The target is a secretion system C-terminal sorting domain-containing protein from Bernardetia, or possibly one domain of it: MNISKLIFALIFTLGFTFNSFATNVNTIKDVNEFTTTFSTKINNQATANIQNNQGTVIVTLTNEQGNILQERTITSENIKYTISLESLPKGTYFLQVRGEEKSSYETYYVN

Our starting design is a minibinder of 94 residues: SRELRVESKKAAFRLEDVGLRIDKEGNKPELLEEARVLLELLIKLYRGKIKEVQDNASQMSEEEVREKIAFYEEVIRMSQEVIRAIRAERARQQ

Backbone model:
């Protein structure tokens, strides 16, 4: 018996129960329906309020050149993740929360 | 629960990776053992999912409960089949 084929059949089955009417590229995984809300800039801080996280999400702070300045893996179901913008150069910054199937971001300006 | 969902996804991803390595490298004993451990974990986690559905059945339709349990049981059955195949292959290698 080809053991790798049996494993792949199991993995396919794990993904088969995804929405059968959607052309979803993530068909072998459970959907993590977390929500994110972002604060306005207060005291040179940016906050991502992550709720109902059922998996792993990554929070990144990126400058306008695309450089990742901070990165944090979050497994907590509910968390308010705060990043300081203090001492950053003048410019535009993106605070992004990325899950396996969706992401959201908010734009912050440092003057 | 969130713990069951997270751990189930982690186990599935690791199992897929091991499966790809078995496909590429063959039935190496260490890969078969890693797969077996992950399959046992997956069975434990999916049994936990069944218990969770049963414990919360009053908040779900009868049809939803039945469909989820049937699916979880199928995952367990397939996992047990793979474990049996691994054990047969390990025995053949001796």
């Amino acid at each position: 018996m080809n053991i790798s084929k049996l494993i792949f059949a199991l993995i396919f089955t794990l993904g088969f129960t995804f929405n059968s009417f959607a052309t979803n590229v993530n068909t072998i995984k459970d959907v993590n329906e977390f929500t994110t809300t972002f604060s306005t800039k207060i005291n040179n801080q940016a906050t991502a309020n992550i709720q109902n996280n059922q998996g792993t999400v990554i929070v990144t702070l990126t400058n306008e050149q695309g450089n990742i300045l901070q990165e944090r893996t979050i497994t907590s179901e509910n968390i308010k993740y705060t990043i300081s913008l203090e001492s950053l150069p003048k410019g535009t910054y993106f605070l992004q929360v990325r899950g396996e199937e969706k992401s959201s971001y908010e734009t912050y300006y440092v003057n | 629960s969130r713990e069951l969902r997270v751990e189930s996804k982690k186990a599935a991803f690791r199992l897929e990776d091991v499966g790809l390595r078995i496909d590429k490298e063959g039935n190496k004993p260490e890969l078969l053992e890693e797969a077996r451990v992950l399959l046992e974990l997956l069975i434990k986690l999916y049994r936990g999912k069944i218990k969770e559905v049963q414990d919360n059945a009053s908040q779900m339709s009868e049809e939803e409960v039945r469909e989820k349990i049937a699916f979880y049981e199928e995952v367990i059955r397939m996992s047990q089949e793979v474990i049996r195949a691994i054990r047969a292959e390990r025995a053949r290698q001796q």

The site includes a greasy helix near the target's N-terminus, running from Ile3 to Leu14, and nearby strands and loops that mix aromatic and charged residues. All three helices of the starting binder touch that target helix. Everything we say about binding comes from computed structures, and nothing has been measured.

We begin with Lys9Met, Ile22Met and Asp23Lys, all in the binder's first helix. Lys9 only grazes target Glu100, Ile22 rests on target Ser4, and Asp23 hydrogen-bonds to that serine and touches target Phe8.

Predicted affinity increases greatly, and this becomes the best design so far. Met9 settles against target Phe16, Gly66 and Phe94, Met22 meets target Ile3 and Ile7, and Lys23 keeps the Phe8 contact. Flexible, nonpolar methionine plausibly suits both patches, though we cannot divide the credit among the three mutations.

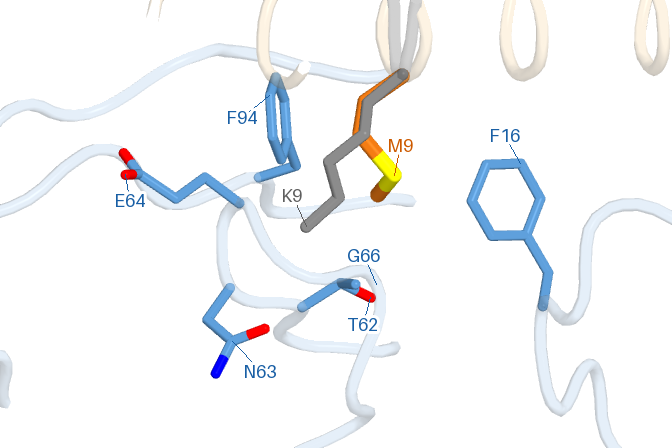
Lys9Met near target Phe16, Gly66 and Phe94, with the old binder laid onto the new pose, the old side chain gray, the new one orange and target residues blue. The close-ups each come from a single predicted structure, whose polar contacts are dashed; a bond that most other predictions lack is treated as absent in the text.

Next we combine Gly19Asn with Ser79Thr, in the third helix. Gly19 lightly brushes target Ser4, Ile7 and Phe8, as Ser79 does target Leu10.

The variant ranks worse and is dropped. Asn19 hydrogen-bonds to Ser4 and Thr79 leans on Leu10, but binder Leu20 and Met22 lose their contacts with the target helix. Perhaps a side chain in place of glycine holds the helices apart.

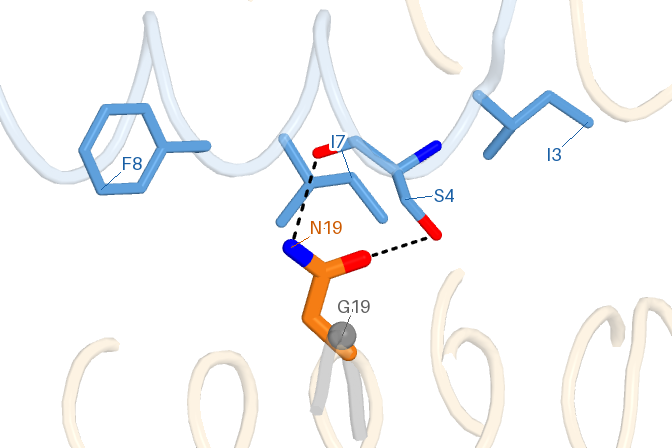
Gly19Asn beside target Ser4, Ile7 and Phe8.

Arg21Gln changes a first-helix arginine that makes only glancing contact with target Glu101.

This scores below the best design so far, so arginine stays. Glutamine grazes Glu101 too, and the contacts do not explain the difference. Longer-range attraction to the target's acidic loop may be what is lost.

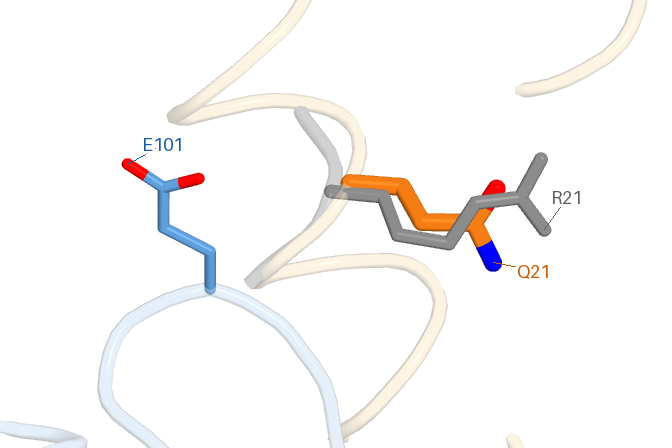
Arg21Gln with target Glu101.

Further back along that helix, Lys10Asp replaces a lysine lying across target Phe94 and Tyr105.

The variant is predicted to bind far worse, and we discard it. Asp10 hydrogen-bonds to Tyr105 but no longer reaches Phe94. A short, negative side chain probably covers aromatic rings less well than lysine's long carbon chain.

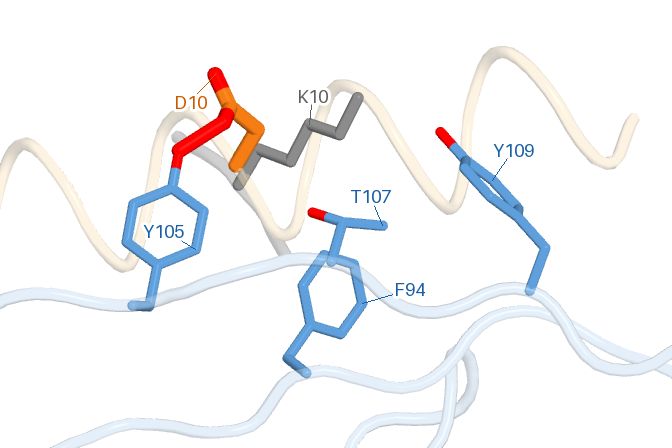
Lys10Asp facing target Phe94 and Tyr105.

Now consider Lys24His. The binder's lysine, at the far end of the first helix, touches target Val31 and forms a salt bridge with target Glu101.

This ranks better and is carried forward. Histidine keeps both neighbors without the salt bridge, and binder Arg21 comes to rest on target Lys102. The compact ring may let this end of the helix sit more snugly against the loop.

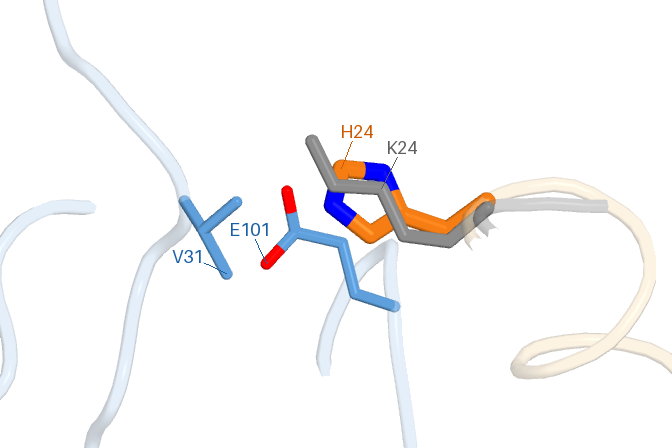
Lys24His with target Val31 and Glu101.

Leu20Glu comes paired with the reversal His24Lys. Leu20 lies among target Phe8, Arg98, Glu101 and Lys102, while His24 touches target Val31 and Glu101.

Predicted affinity decreases sharply, and neither mutation is kept. The binder shifts, Glu20 retains only Phe8, and Lys24 finds no stable partner. Putting a negative charge near Glu101 is a plausible cause, although undoing the histidine probably contributes.

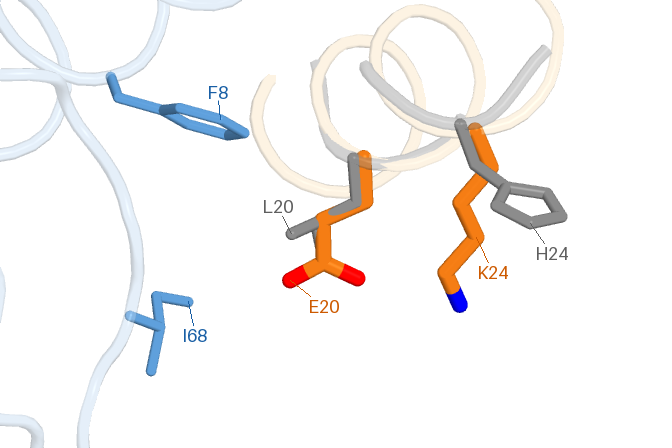
Leu20Glu and His24Lys with target Phe8 and Ile68, the old binder laid onto the new pose.

Another variant combines Met9Tyr, Val75Trp and Ala85Val. Met9 contacts target Phe16, Thr62, Gly66 and Phe94. On the third helix, Val75 touches target Leu14, and Ala85 skims target Ile3 and Leu6.

It scores far below the best design so far and is set aside. All three larger residues add contacts, including hydrogen bonds from Tyr9 to the backbone of target Gln65 and from Trp75 to target Thr13. Yet binder Leu20, Leu42 and Met78 each lose a partner, suggesting that the combined bulk disturbs the fit.

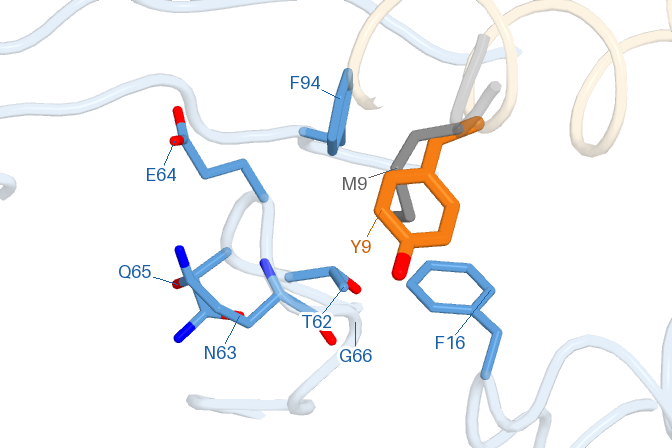
Met9Tyr among target Phe16, Gln65, Gly66 and Phe94.

Also on the third helix, we try Glu81Gln with Ala85Met. Glu81 has no consistent partner, and Ala85 just reaches target Ile3 and Leu6.

The ranking hardly moves, so neither is adopted. Met85 touches target Met1 and Leu6, while Gln81 stays unengaged. Extra contact at the target's very tip seems to be worth little.

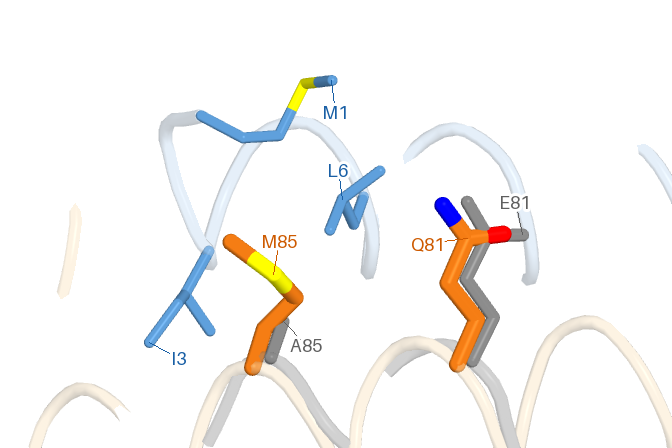
Ala85Met and Glu81Gln with target Met1, Ile3 and Leu6.

Then come Glu16Gln, His24Arg and Ser79His. Glu16 touches target Ile11, hydrogen-bonds to target Gln96 and forms a salt bridge with target Arg98. His24 sits against target Val31 and Glu101, and Ser79 brushes target Leu10.

This combination is predicted to bind worse and is dropped. Gln16 loses the salt bridge, Arg24 keeps histidine's neighbors, and His79 presses on target Leu10 and Leu14, while binder Leu42 loses Leu10. Crowding there or the loss of His24 could be responsible, but neither is isolated.

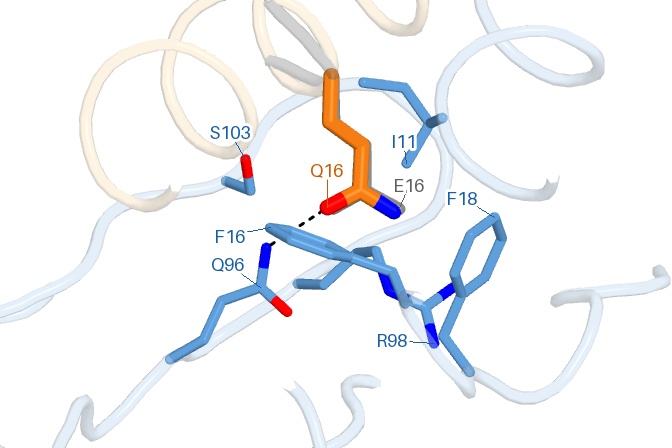
Glu16Gln near target Ile11, Gln96 and Arg98.

Ile86Leu alters a third-helix residue that rests on target Ile3.

Predicted affinity is essentially unchanged, and isoleucine stays. Leucine makes the same contact, so this spot apparently accepts either branching pattern.

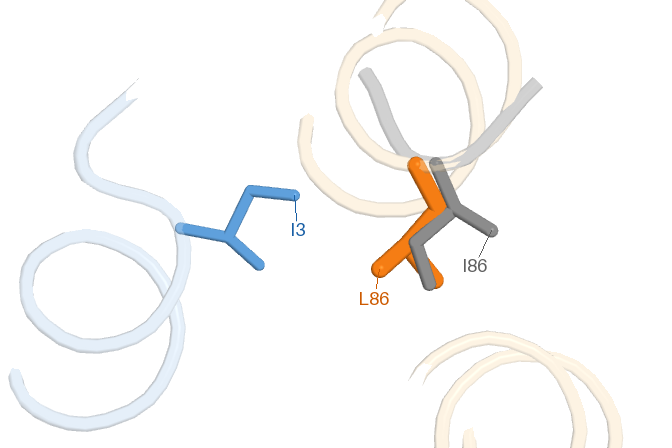
Ile86Leu against target Ile3.

We return to the first helix with Arg21Asp. In the best design so far, this arginine lies against target Lys102.

The variant ranks far worse and is discarded. Asp21 leaves Lys102 and only grazes target Glu101, while binder Asp17 and Leu20 lose contacts with the strands. Since neutral glutamine costs something and negative aspartate costs a lot, repulsion from target Glu100 and Glu101 is a reasonable inference.

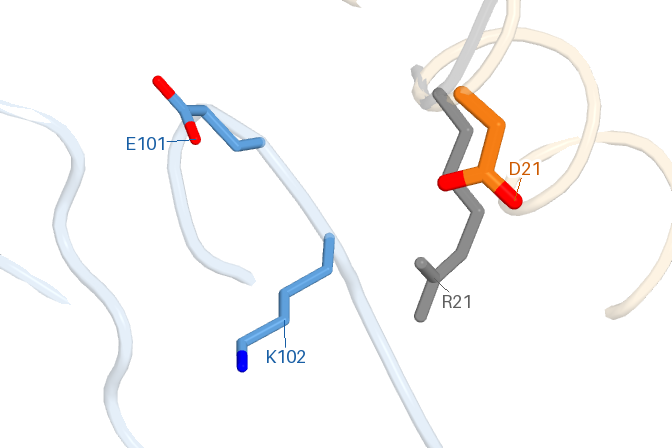
Arg21Asp beside target Glu101 and Lys102.

What about Lys10Tyr with Asn27Ile? Lys10 currently touches target Tyr105, and Asn27, in a binder loop, is only just in contact with target Ile3.

The pair scores far below the best design so far and is not kept. The prediction gives no reliable placement of the binder, so we have no new contacts to read and cannot blame either mutation alone.

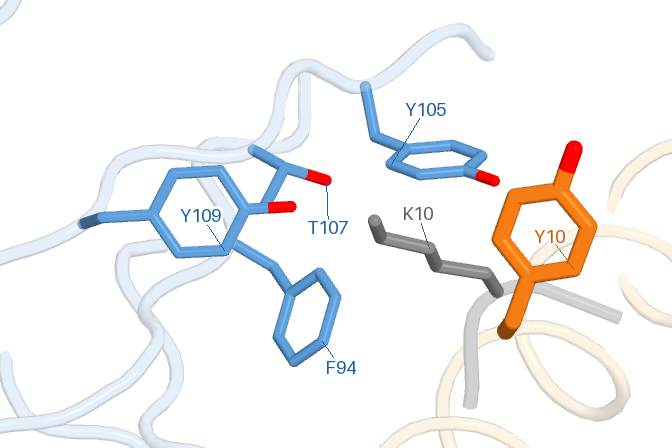
Lys10Tyr with target Phe94 and Tyr105.

Next are Glu16Phe, Leu20Met and Ala35Glu. Glu16 engages target Ile11, Gln96 and Arg98, and Leu20 spans target Phe8, Arg98, Glu101 and Lys102. Ala35, on the second helix, skims target Ile7.

Predicted affinity decreases steeply, and we keep none of them. Again the binder's position is too uncertain to interpret. A bulky ring at position 16 or a charge beside greasy Ile7 might interfere, but that is conjecture.

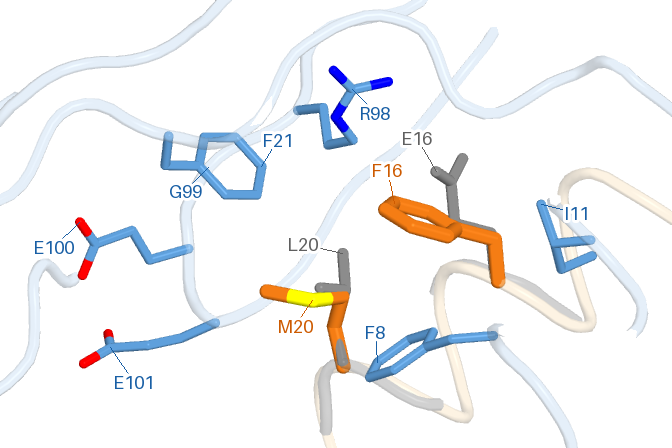
Leu20Met and Glu16Phe near target Phe8, Ile11 and Arg98, the variant laid onto the earlier design's pose.

Val6Trp falls near the start of the first helix, where valine rests on target Thr92.

This is predicted to bind far worse, so valine remains. Tryptophan finds no lasting contact, and binder Asp17, Leu20 and Arg21 lose partners several turns away. The ring is probably too large for the spot and displaces the helix.

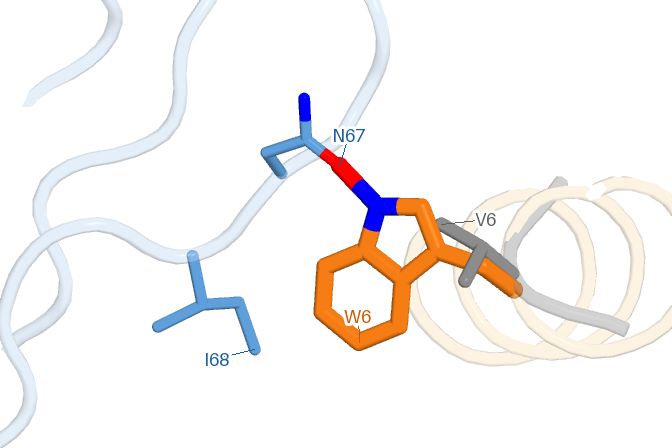
Val6Trp with target Asn67 and Ile68, the old binder laid onto the new pose.

On the second helix, Ala35Thr replaces the alanine that lightly touches target Ile7.

It scores about level with the best design so far and is not adopted. Threonine makes fuller contact with Ile7, while binder Met9 loses target Thr62. There seems to be room for a small side chain here, with little reward.

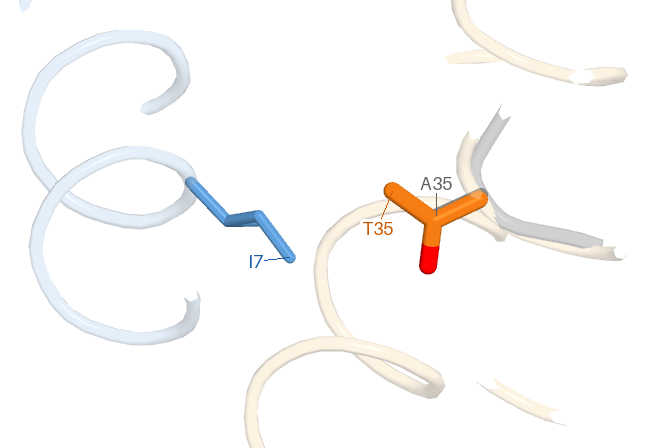
Ala35Thr next to target Ile7.

Now we take Glu16Leu alone, changing the glutamate that touches target Ile11 and bonds with target Gln96 and Arg98.

Predicted affinity stays about the same, and glutamate is retained. Leucine instead lies against target Phe8 and Phe18. Nonpolar packing may make up for the lost polar bonds, so the salt bridge appears replaceable.

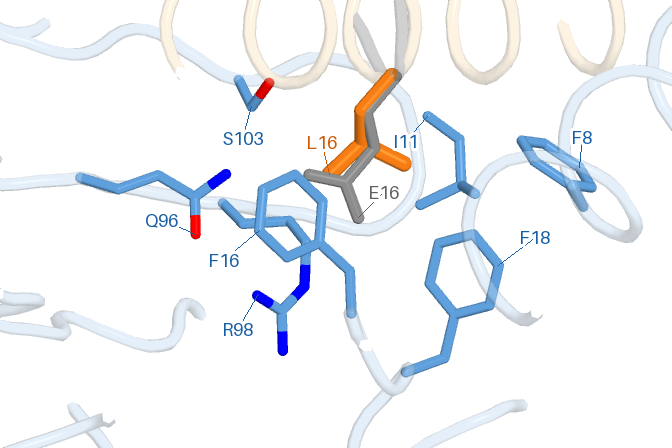
Glu16Leu among target Phe8, Phe18, Gln96 and Arg98.

Lys23Ile swaps out a first-helix lysine that leans on target Phe8.

The two designs rank about equally, and we stay with lysine. Isoleucine touches target Ser4 as well as Phe8, but binder Leu15 loses target Ile11. Small gains and losses may simply cancel.

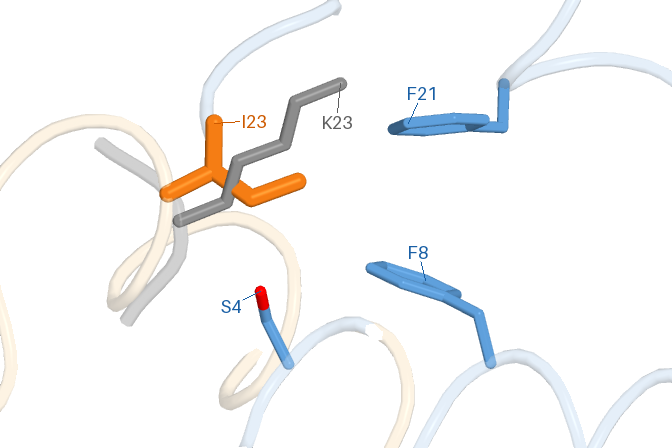
Lys23Ile with target Ser4, Phe8 and Phe21.

Lys10His and Lys23Gly change two binder lysines together, the first lying on target Tyr105 and the second on target Phe8.

This variant scores above the best design so far and takes its place. His10 contacts target Phe94 and Tyr105 and hydrogen-bonds to the tyrosine, as binder Arg14 now does too. Gly23 merely brushes target Ser4. Histidine plausibly offers the aromatic coverage that aspartate lacks, although the glycine may share the credit.

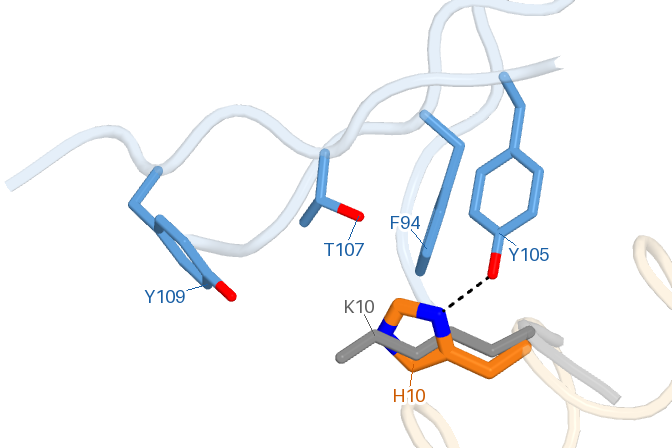
Lys10His facing target Phe94 and Tyr105.

From there we try Asp17Tyr with Leu20Asn. Asp17 hydrogen-bonds to the backbone of target Ser103, and Leu20 sits among target Phe8, Arg98, Glu101 and Lys102.

The result ranks far worse and is dropped. Tyr17 contacts target Glu64 instead, binder Arg2 and Arg5 lose their salt bridges to that glutamate, and Asn20 scarcely reaches Phe8. The first helix seems to have lost its seating, through either mutation or both.

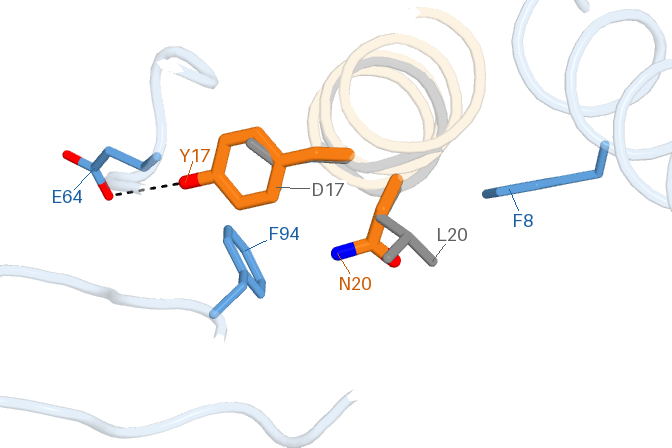
Leu20Asn and Asp17Tyr with target Phe8, Glu64 and Phe94, the old binder laid onto the new pose.

The best design overall carries Lys9Met, Lys10His, Ile22Met, Asp23Gly and Lys24His, and it is predicted to bind far better than the start: SRELRVESMHAAFRLEDVGLRMGHEGNKPELLEEARVLLELLIKLYRGKIKEVQDNASQMSEEEVREKIAFYEEVIRMSQEVIRAIRAERARQQ

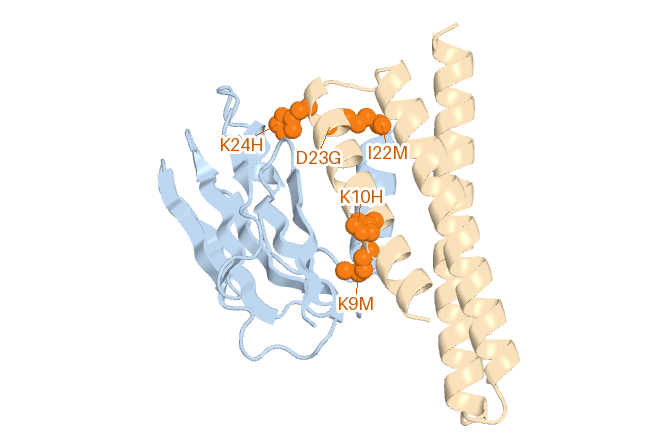
The whole final complex, with the target pale blue, the binder pale orange and side chains that differ from the start as orange spheres.

So what does this target want? The predictions favor a first helix that links the target's helix to its strands. Binder Met9, His10 and Phe13 cover the aromatic patch of target Phe16, Phe94 and Tyr105, while nonpolar Leu20 bridges target Phe8 and the loop around Glu101. Beside that loop, they favor positive arginine at binder position 21 and histidine over lysine at 24. Binder Asp17 holds the backbone of target Ser103, and binder Arg2 and Arg5 pair with target Glu64.

The target's greasy helix is met by largely nonpolar binder residues, including Leu15, Met22, Leu42, Val75, Met78, Val82 and Ile86, though most are never varied alone. There is some freedom in the binder too, since position 16 accepts glutamate or leucine, and 23, 35 and 86 tolerate substitutions.

The predictions argue against aspartate at binder positions 10 and 21 and tryptophan at 6. Every variant replacing Leu20 also ranks far worse, though always alongside other mutations. Above all, they favor side chains that preserve the overall fit, because new contacts in one place often come with losses elsewhere.